# A nanobody against an RNA 2',3'-cyclic phosphodiesterase

The surface this nanobody covers on RNA 2',3'-cyclic phosphodiesterase from Heyndrickxia is built mostly of strands and loops. It is rich in lysine and arginine, with aromatic rings, exposed backbone and a few acidic groups among them.

Target sequence: MANHYFYAVLLPEAFKQKLQQATAGLKGSLPFKRWVHRDDLHITLAFLGAAEEAQLEKANRLIADQIGAFHVLPLVFDHFGTFGKKDEPRVLFAGIQESPPLSDLETMVAGCCLEAGFSLDRRPFHPHMTLARKWDGDRPFADGMLDAFSPEPVPFSADRIVLYRTNLHQTPKYEIVQSFRLADAQNLK

Starting nanobody: QVQLVESGGGLVQAGGSLRLSCAASRSVLRYMDIGWYRQAPGKQRELVADIDPALITDYADSVKGRFTIARDNAKNTAYLQMNSLKPEDTAVYYCNALSLYGDGEQLWGQGTQVTVSS

This is the structural model for those sequences.
């Protein structure tokens, strides 16, 4: 079976450690069926699915040509949320504060993928970091269950985006197959 | 507007198999987390299997090892292969697609009946 690919913001190691610390109580108290391995944590920019090598090479070239105009991203993790049925969520996520530079970066990546021939989701971008999947509690989930775990805001800087390939028989599952470094803001002065 | 249409339901004897299909009216499933829910009379709708855009799957304990979820993005279709069916599997089965990109928008099909007789 062909592997699937997606572009994502690479999370820095120091932040992943803080995110694990912030989620330790959640994992102990909220039964979700599957928790994402720390080395699989990311912010998705574009899902590509199964991809032909020529399309990937074109998308990678287009991104490489444009990435230099985008700077290291100051981001802030500040809340948890869920997607899916309110009483049986499919996804528990860590959310970030609104970031126009991140939205601009996603727009560039999406544009490159579209030019390379990929079809993409055209819904408004809402960046998040999936922590867990499938509510598995004995009782219905309720929004108030997250209130006890509301995090203090955690700032971090993201300096790369990556192309991940999914390897279903490994843990962690996501393998970096291309990397793109964002410009250091100091270099623009 | 995108519509999801389930098919492949029906009556089957215990121990039998069925394959459910979920087709989308537009080429959108590639980007969505696809789930199969079921609802028996008098019970809450429950998630029995899901598959995300990166092909990561999960199953309810009651169906694990018997049901397999798959997606065929080229055909804009998802499948639920149901083997070793039990009378407890009798329910209306619903296809669901969840956007992981926007605000968690969901699409639902109308459902297909699966009846497993003793």

Residues are numbered sequentially along each chain, without an antibody numbering scheme. Binding was never measured: every structure and outcome here is a computed prediction.

At the start, the binder's CDR1 meets target residues S119 to D121, R90 and R133. CDR2 lies against target H4, F47, L168 and K173, while CDR3 reaches target F83, E106 and the loop from D121 to H128. Each variant is compared with its parent, the best design so far. Mutations always refer to the binder.

## R30K and G104F

This variant ranks far lower than the starting design. In the parent, binder R30 in CDR1 only grazes target S119, and G104 in CDR3 grazes target F83. The variant yields no reliable complex, so contacts cannot explain the loss, although replacing glycine with a large ring could disturb the loop.

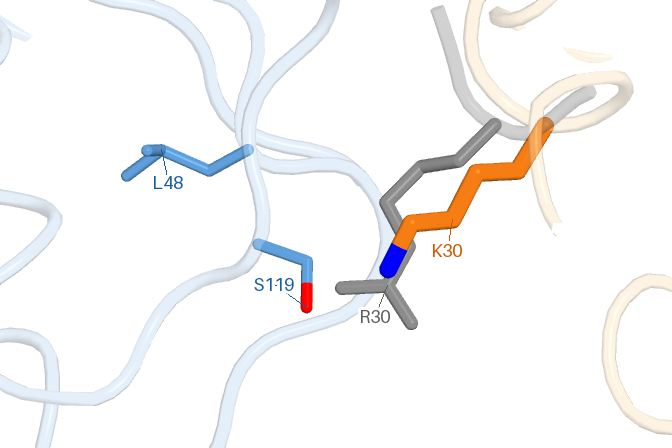
R30K beside target L48 and S119, with the old side chain in gray, the new one in orange and target residues in blue, as in all close-ups. Here and below, any dashes link polar atoms that lie close in one sampled model; the text counts only contacts that most of the models share.

## T57S and S99T

Together these mutations are predicted to be harmless, with no real gain, and the parent stays. Binder position 57 in CDR2 gives up a marginal contact with target R34. In CDR3, threonine keeps the hydrogen bond to target D121 and the packing on target R123, as might be expected when the hydroxyl is preserved.

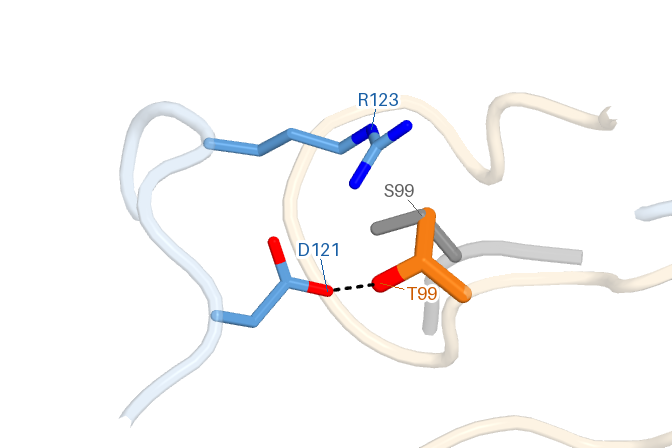
S99T with target D121 and R123.

## D33N, P53R, Y59R and L100R

The variant is expected to be a much weaker binder, and it finds no dependable position on the target. Binder D33 had formed salt bridges with target R90 and R133, P53 had packed on target F47, and the backbone of L100 had bonded to target H128. Removing an acid and adding three arginines plausibly sets up repulsion with this basic surface.

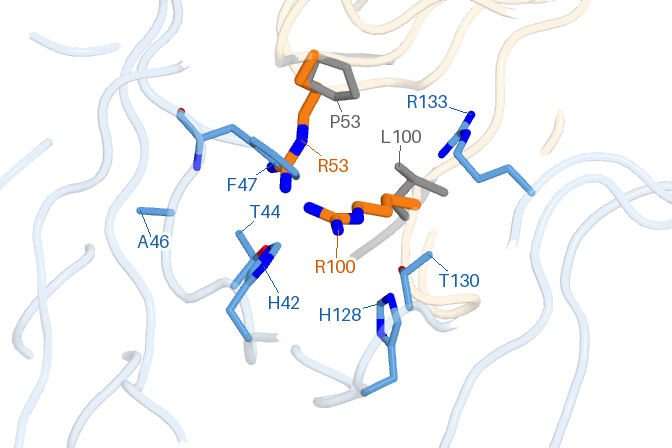
L100R and P53R, laid onto the parent's pose, near target F47, H128 and R133.

## G35F and P53R

This pair scores below the parent. Binder F35, in CDR1, packs on target R90, which glycine hardly reached, but the backbone bond from binder D33 to R90 disappears. In CDR2, arginine still packs on target F47 yet lacks the backbone bond that proline made to target H4. The added packing may not repay the lost bonds.

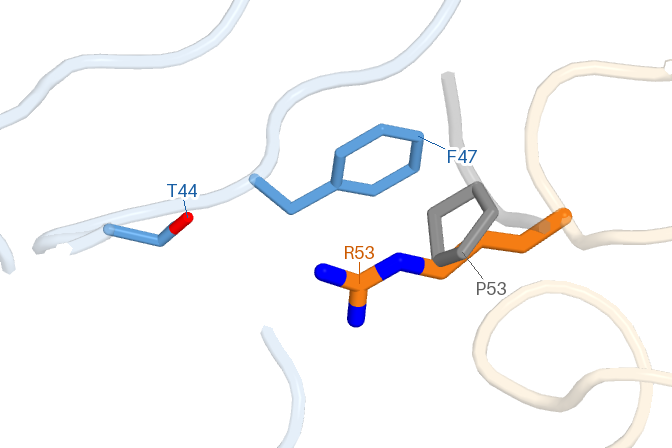
P53R with target T44 and F47.

## G35W and G104L

Making both changes is predicted to be very harmful. The two binder glycines had lightly touched target R90 and F83, respectively, and without them no trustworthy complex forms. Crowding or backbone strain is a reasonable guess, but neither mutation can be singled out.

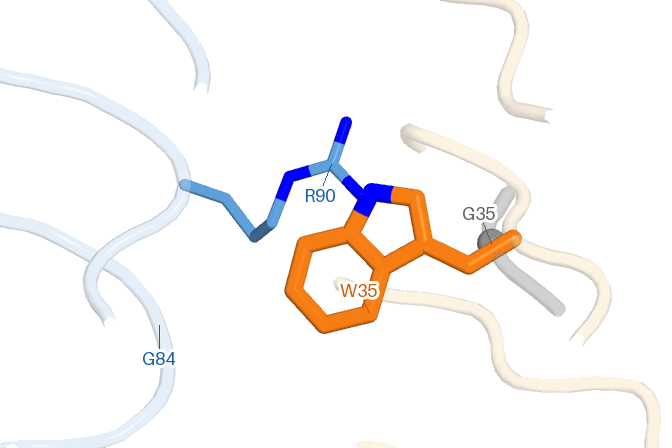
G35W with target G84 and R90.

## G35N and I56F

The result is a poorer predicted binder. Binder N35 gains a hydrogen bond to target R90, while the backbone bond from binder D33 to that arginine is lost, as it was with G35F. In CDR2, F56 packs on target K173, whereas isoleucine covered both K173 and L168. Even a polar side chain at 35 may unsettle the arrangement around R90.

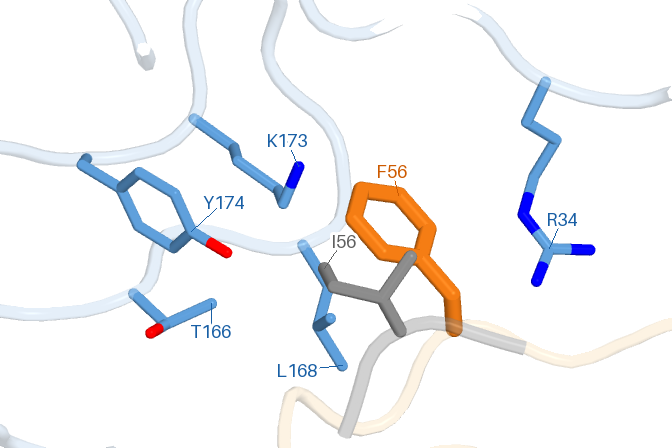
I56F among target T166, L168, K173 and Y174.

## R30Y and L55F

With these two aromatic residues, the design ranks lower. Binder Y30 remains peripheral, brushing target F47 and S119. In CDR2, F55 keeps leucine's contact with target H4 but not with L168. Hydrogen bonds from binder P53 to target H4 and from binder S99 to target D121 also vanish, suggesting a less exact fit.

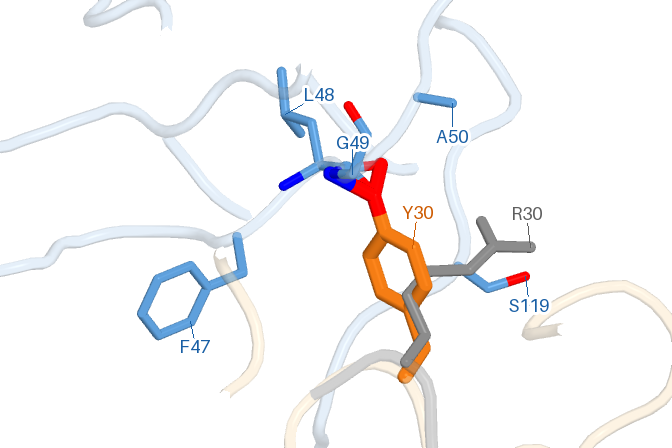
R30Y near target F47, L48 and S119.

## D50Y, L98A, G102D and D103Y

This combination scores far below the parent, and its placement on the target is uncertain. Binder D50 and G102 had made only light contacts. L98, however, had packed on target F83, G84 and R90, and D103 had hydrogen-bonded to target H126. Shortening the leucine while altering the nearby turn could deprive CDR3 of both packing and shape.

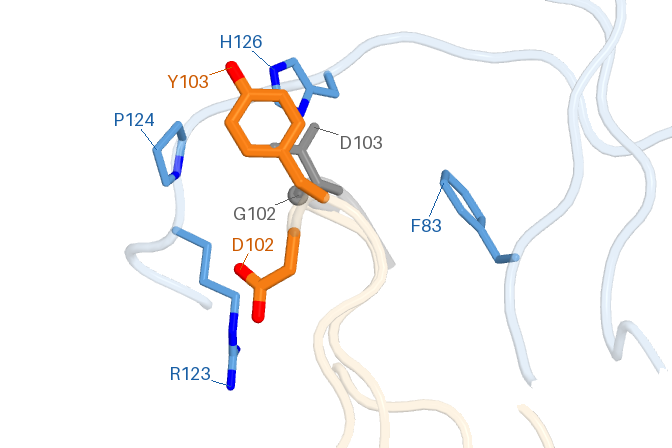
D103Y and G102D, laid onto the parent's pose, with target F83, R123, P124 and H126.

## A54F and Y101D

A much weaker binder is expected from this pair. Binder F54 adds CDR2 packing on target F6, F47 and Y174, where alanine made only glancing contacts. In CDR3, Y101 had packed on target L45, E106, D121 and F125 and hydrogen-bonded to E106 and the backbones of L45 and H126. Aspartate trades all this for packing and a salt bridge with target R123. It is probably too short for the site and ill suited to the acids there.

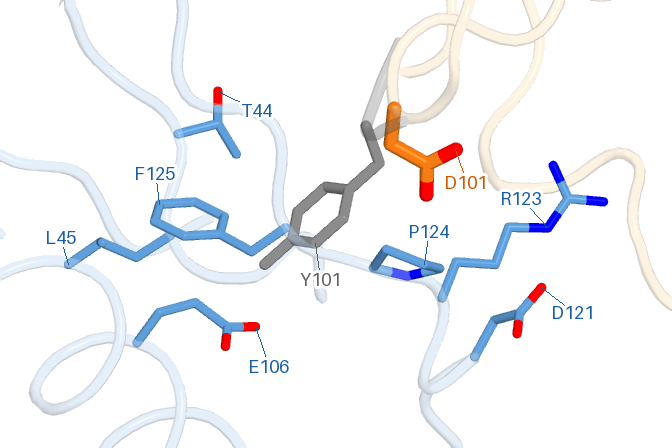
Y101D with target L45, E106, D121, R123 and F125.

## I34R, S99N, L100D and Y101T

The variant ranks far lower. Binder R34, like the isoleucine it replaces, scarcely meets target R90, and N99 loses serine's hydrogen bond to target D121. Binder D100 gains a salt bridge with target R133, but T101 packs only on target T44. Again, a new charge pair seems not to offset the loss of tyrosine's network.

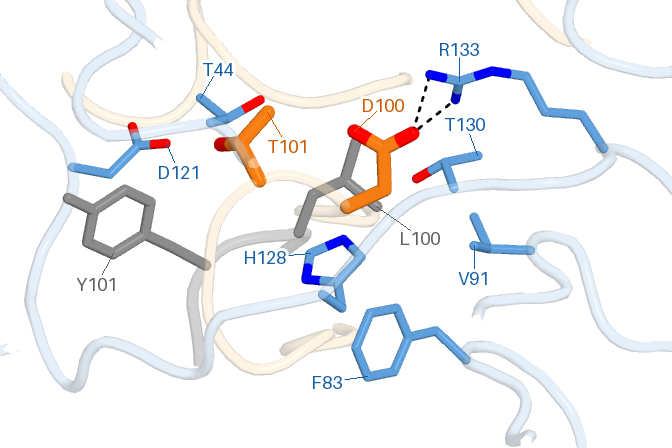
Y101T and L100D with target T44, V91, D121, H128 and R133.

## Y31F and Y101P

These mutations are predicted to be harmful. Binder F31 still packs on target L120 and D121 and now meets F47, but without a hydroxyl it loses the bonds to the backbone of target S119 and L120. Proline at 101 only skims the target loop, and it has neither tyrosine's reach nor a backbone NH to donate.

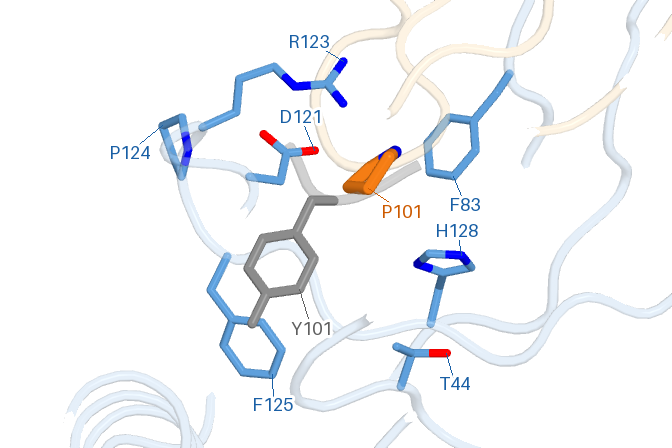
Y101P with target F83, D121, R123, F125 and H128.

## D33Y and Y101R

This variant scores above the parent and takes its place. Binder R101 forms a salt bridge with target E106, hydrogen-bonds to the backbone of target D121 and R123, and packs on both as well as on P124 and F125. Arginine appears to combine tyrosine's reach with a charge suited to E106.

Binder Y33 gives up the salt bridges to target R90 and R133, while the backbone of neighboring I34 now bonds to R90. Those bridges are thus dispensable in this setting, though the two mutations cannot be credited separately.

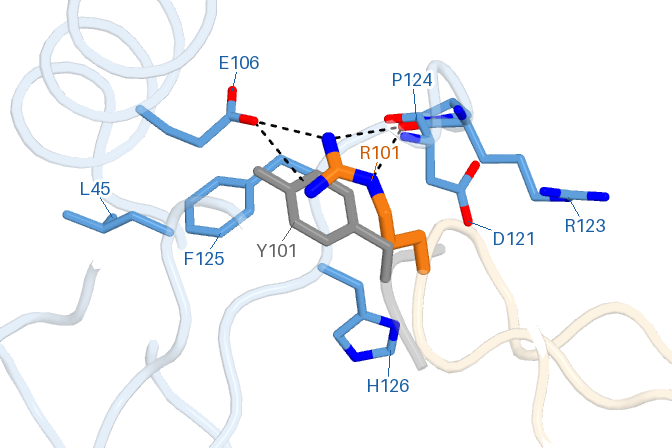
Y101R with target E106, D121, R123, P124 and F125.

## Y31R and N96S

Against the new parent, this is a poorer predicted binder. Binder R31 shifts its hydrogen bond from the backbone of target L120 to that of S119 and stops packing on D121. In CDR3, serine loses asparagine's hydrogen bond to target R90, perhaps because it is shorter. Either change could contribute.

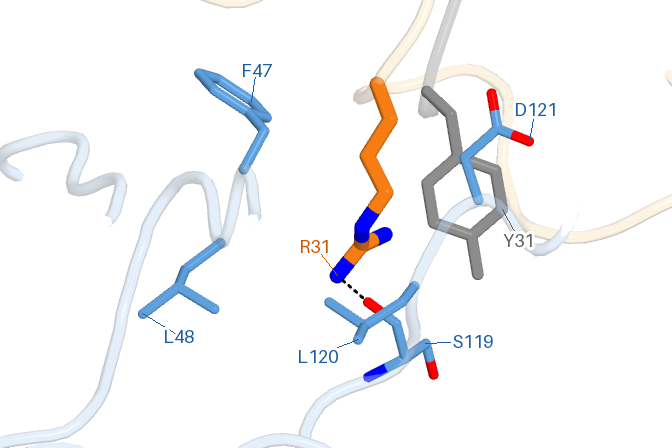
Y31R with target F47, S119, L120 and D121.

## Y33S and R101P

The pair is predicted to be strongly harmful. Binder position 33 has only faint contact with target R90 before and after. Proline at 101 forfeits the salt bridge to target E106, the backbone bonds and the close packing, which makes it the likelier cause. Farther away, binder D58 also loses its hold on target K33.

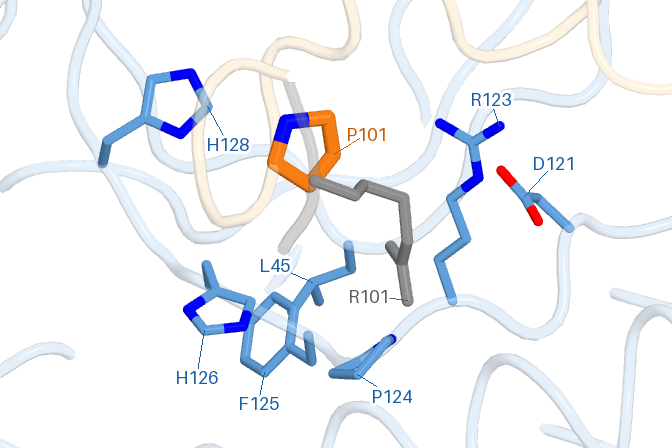
R101P with target D121, R123, P124, F125 and H126.

## G35W and L100V

The design scores far below its parent. Binder W35 packs on target R90, but the backbone bond from binder I34 to R90 is lost, echoing the other modelled side chains at 35. Valine at 100 keeps target F83 and H128 but no longer reaches V91. New framework and CDR2 salt bridges, to target E88 and K134, do not rescue the variant.

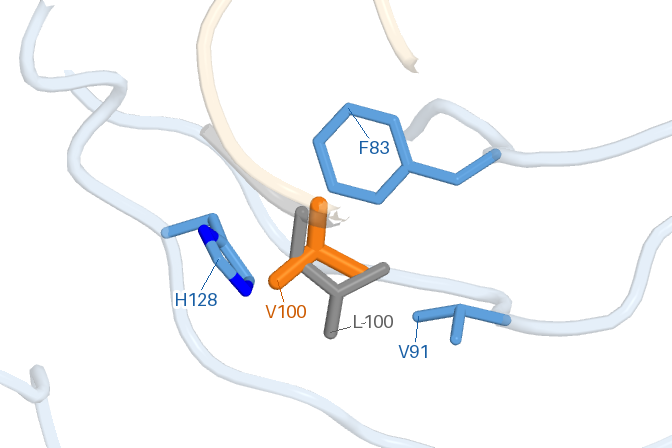
L100V with target F83, V91 and H128.

## D52T and I56F

These CDR2 mutations are predicted to be helpful, and both are carried forward. Binder D52 has no stable contact in this parent, so threonine, which brushes target R133, sacrifices little. Binder F56 packs on target T166 as well as L168 and K173. The same mutation covered less in the lower-ranking variant with G35N, so its fit appears to depend on the surrounding sequence.

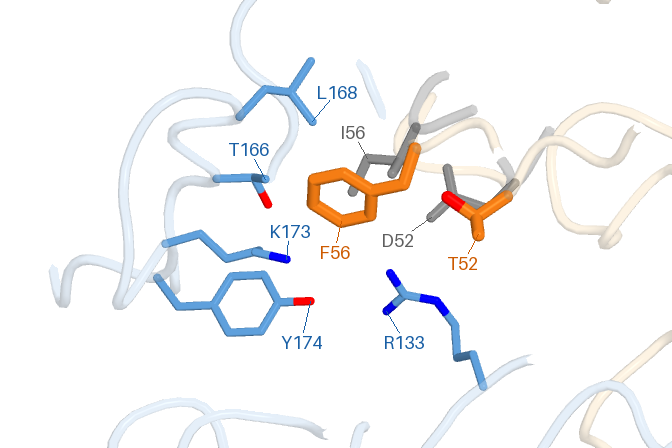
I56F and D52T with target R133, T166, L168 and K173.

## V28I, P53M, S99N and D103L

This variant is expected to be a stronger binder and becomes the parent. Binder I28 comes just within reach of target R123. M53 retains proline's backbone bond to target H4 and its packing on F47, while N99 packs on target R123 but drops the bond to D121. Binder L103 packs on target H126, where aspartate no longer had a steady contact.

The backbone of binder R101 gains a bond with target H126, as that of G102 loses its bonds to P124 and H126. CDR3 may be settling differently, but no single mutation can claim the gain.

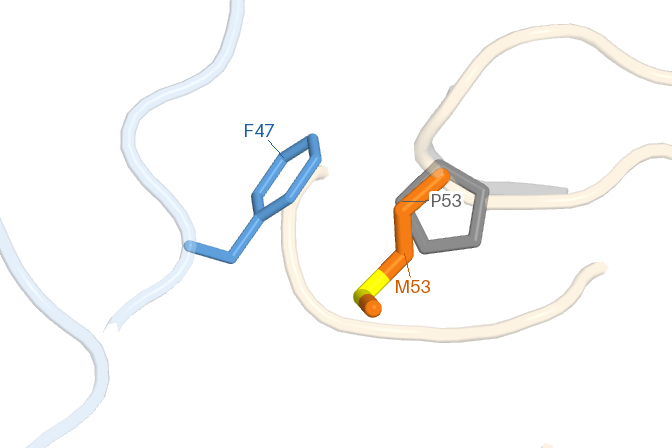
P53M with target F47.

## The resulting design

The last variant is the best overall. It ranks far higher than the start and has a confidently predicted interface. It carries V28I, D33Y, D52T, P53M, I56F, S99N, Y101R and D103L.

Final nanobody: QVQLVESGGGLVQAGGSLRLSCAASRSILRYMYIGWYRQAPGKQRELVADITMALFTDYADSVKGRFTIARDNAKNTAYLQMNSLKPEDTAVYYCNALNLRGLGEQLWGQGTQVTVSS

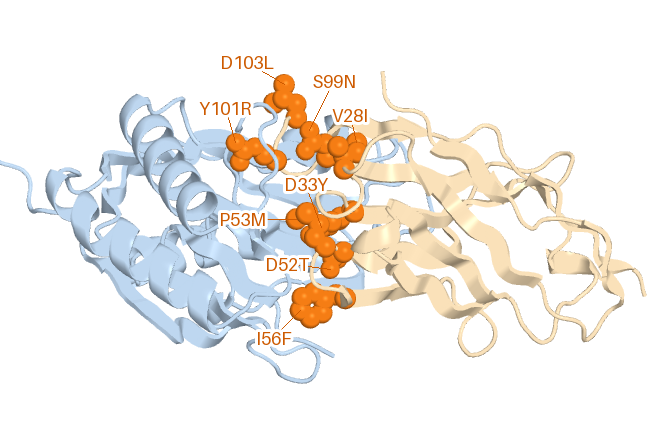
The whole final complex, with the target in pale blue, the binder in pale orange and side chains that differ from the start as orange spheres.

## What this target wants from a binder

The predictions favor a long side chain at binder position 101 that packs along the target loop from D121 to F125 and donates hydrogen bonds to E106 and the backbone. Arginine and tyrosine both do so, whereas every variant with aspartate, threonine or proline there ranks lower.

Around it, the favored binder has leucines at 98 and 100 against target F83, with L100 also covering V91. Binder Y31 bonds to the backbone of target S119 and L120, and binder N96 and the backbone of I34 hold target R90. CDR2 supplies hydrophobic side chains, with M53 on target F47, L55 on H4, and F56 across T166, L168 and K173. Acids at binder 50 and 58 pair with target R90 and with K33 and R34, respectively, while those at 33, 52 and 103 can be given up.

The predictions discourage replacing the binder's glycines at 35 and 104, adding several arginines against the basic surface, and trading an extensive set of contacts for one salt bridge. Because mutations were always made together, these preferences are inferences from combinations.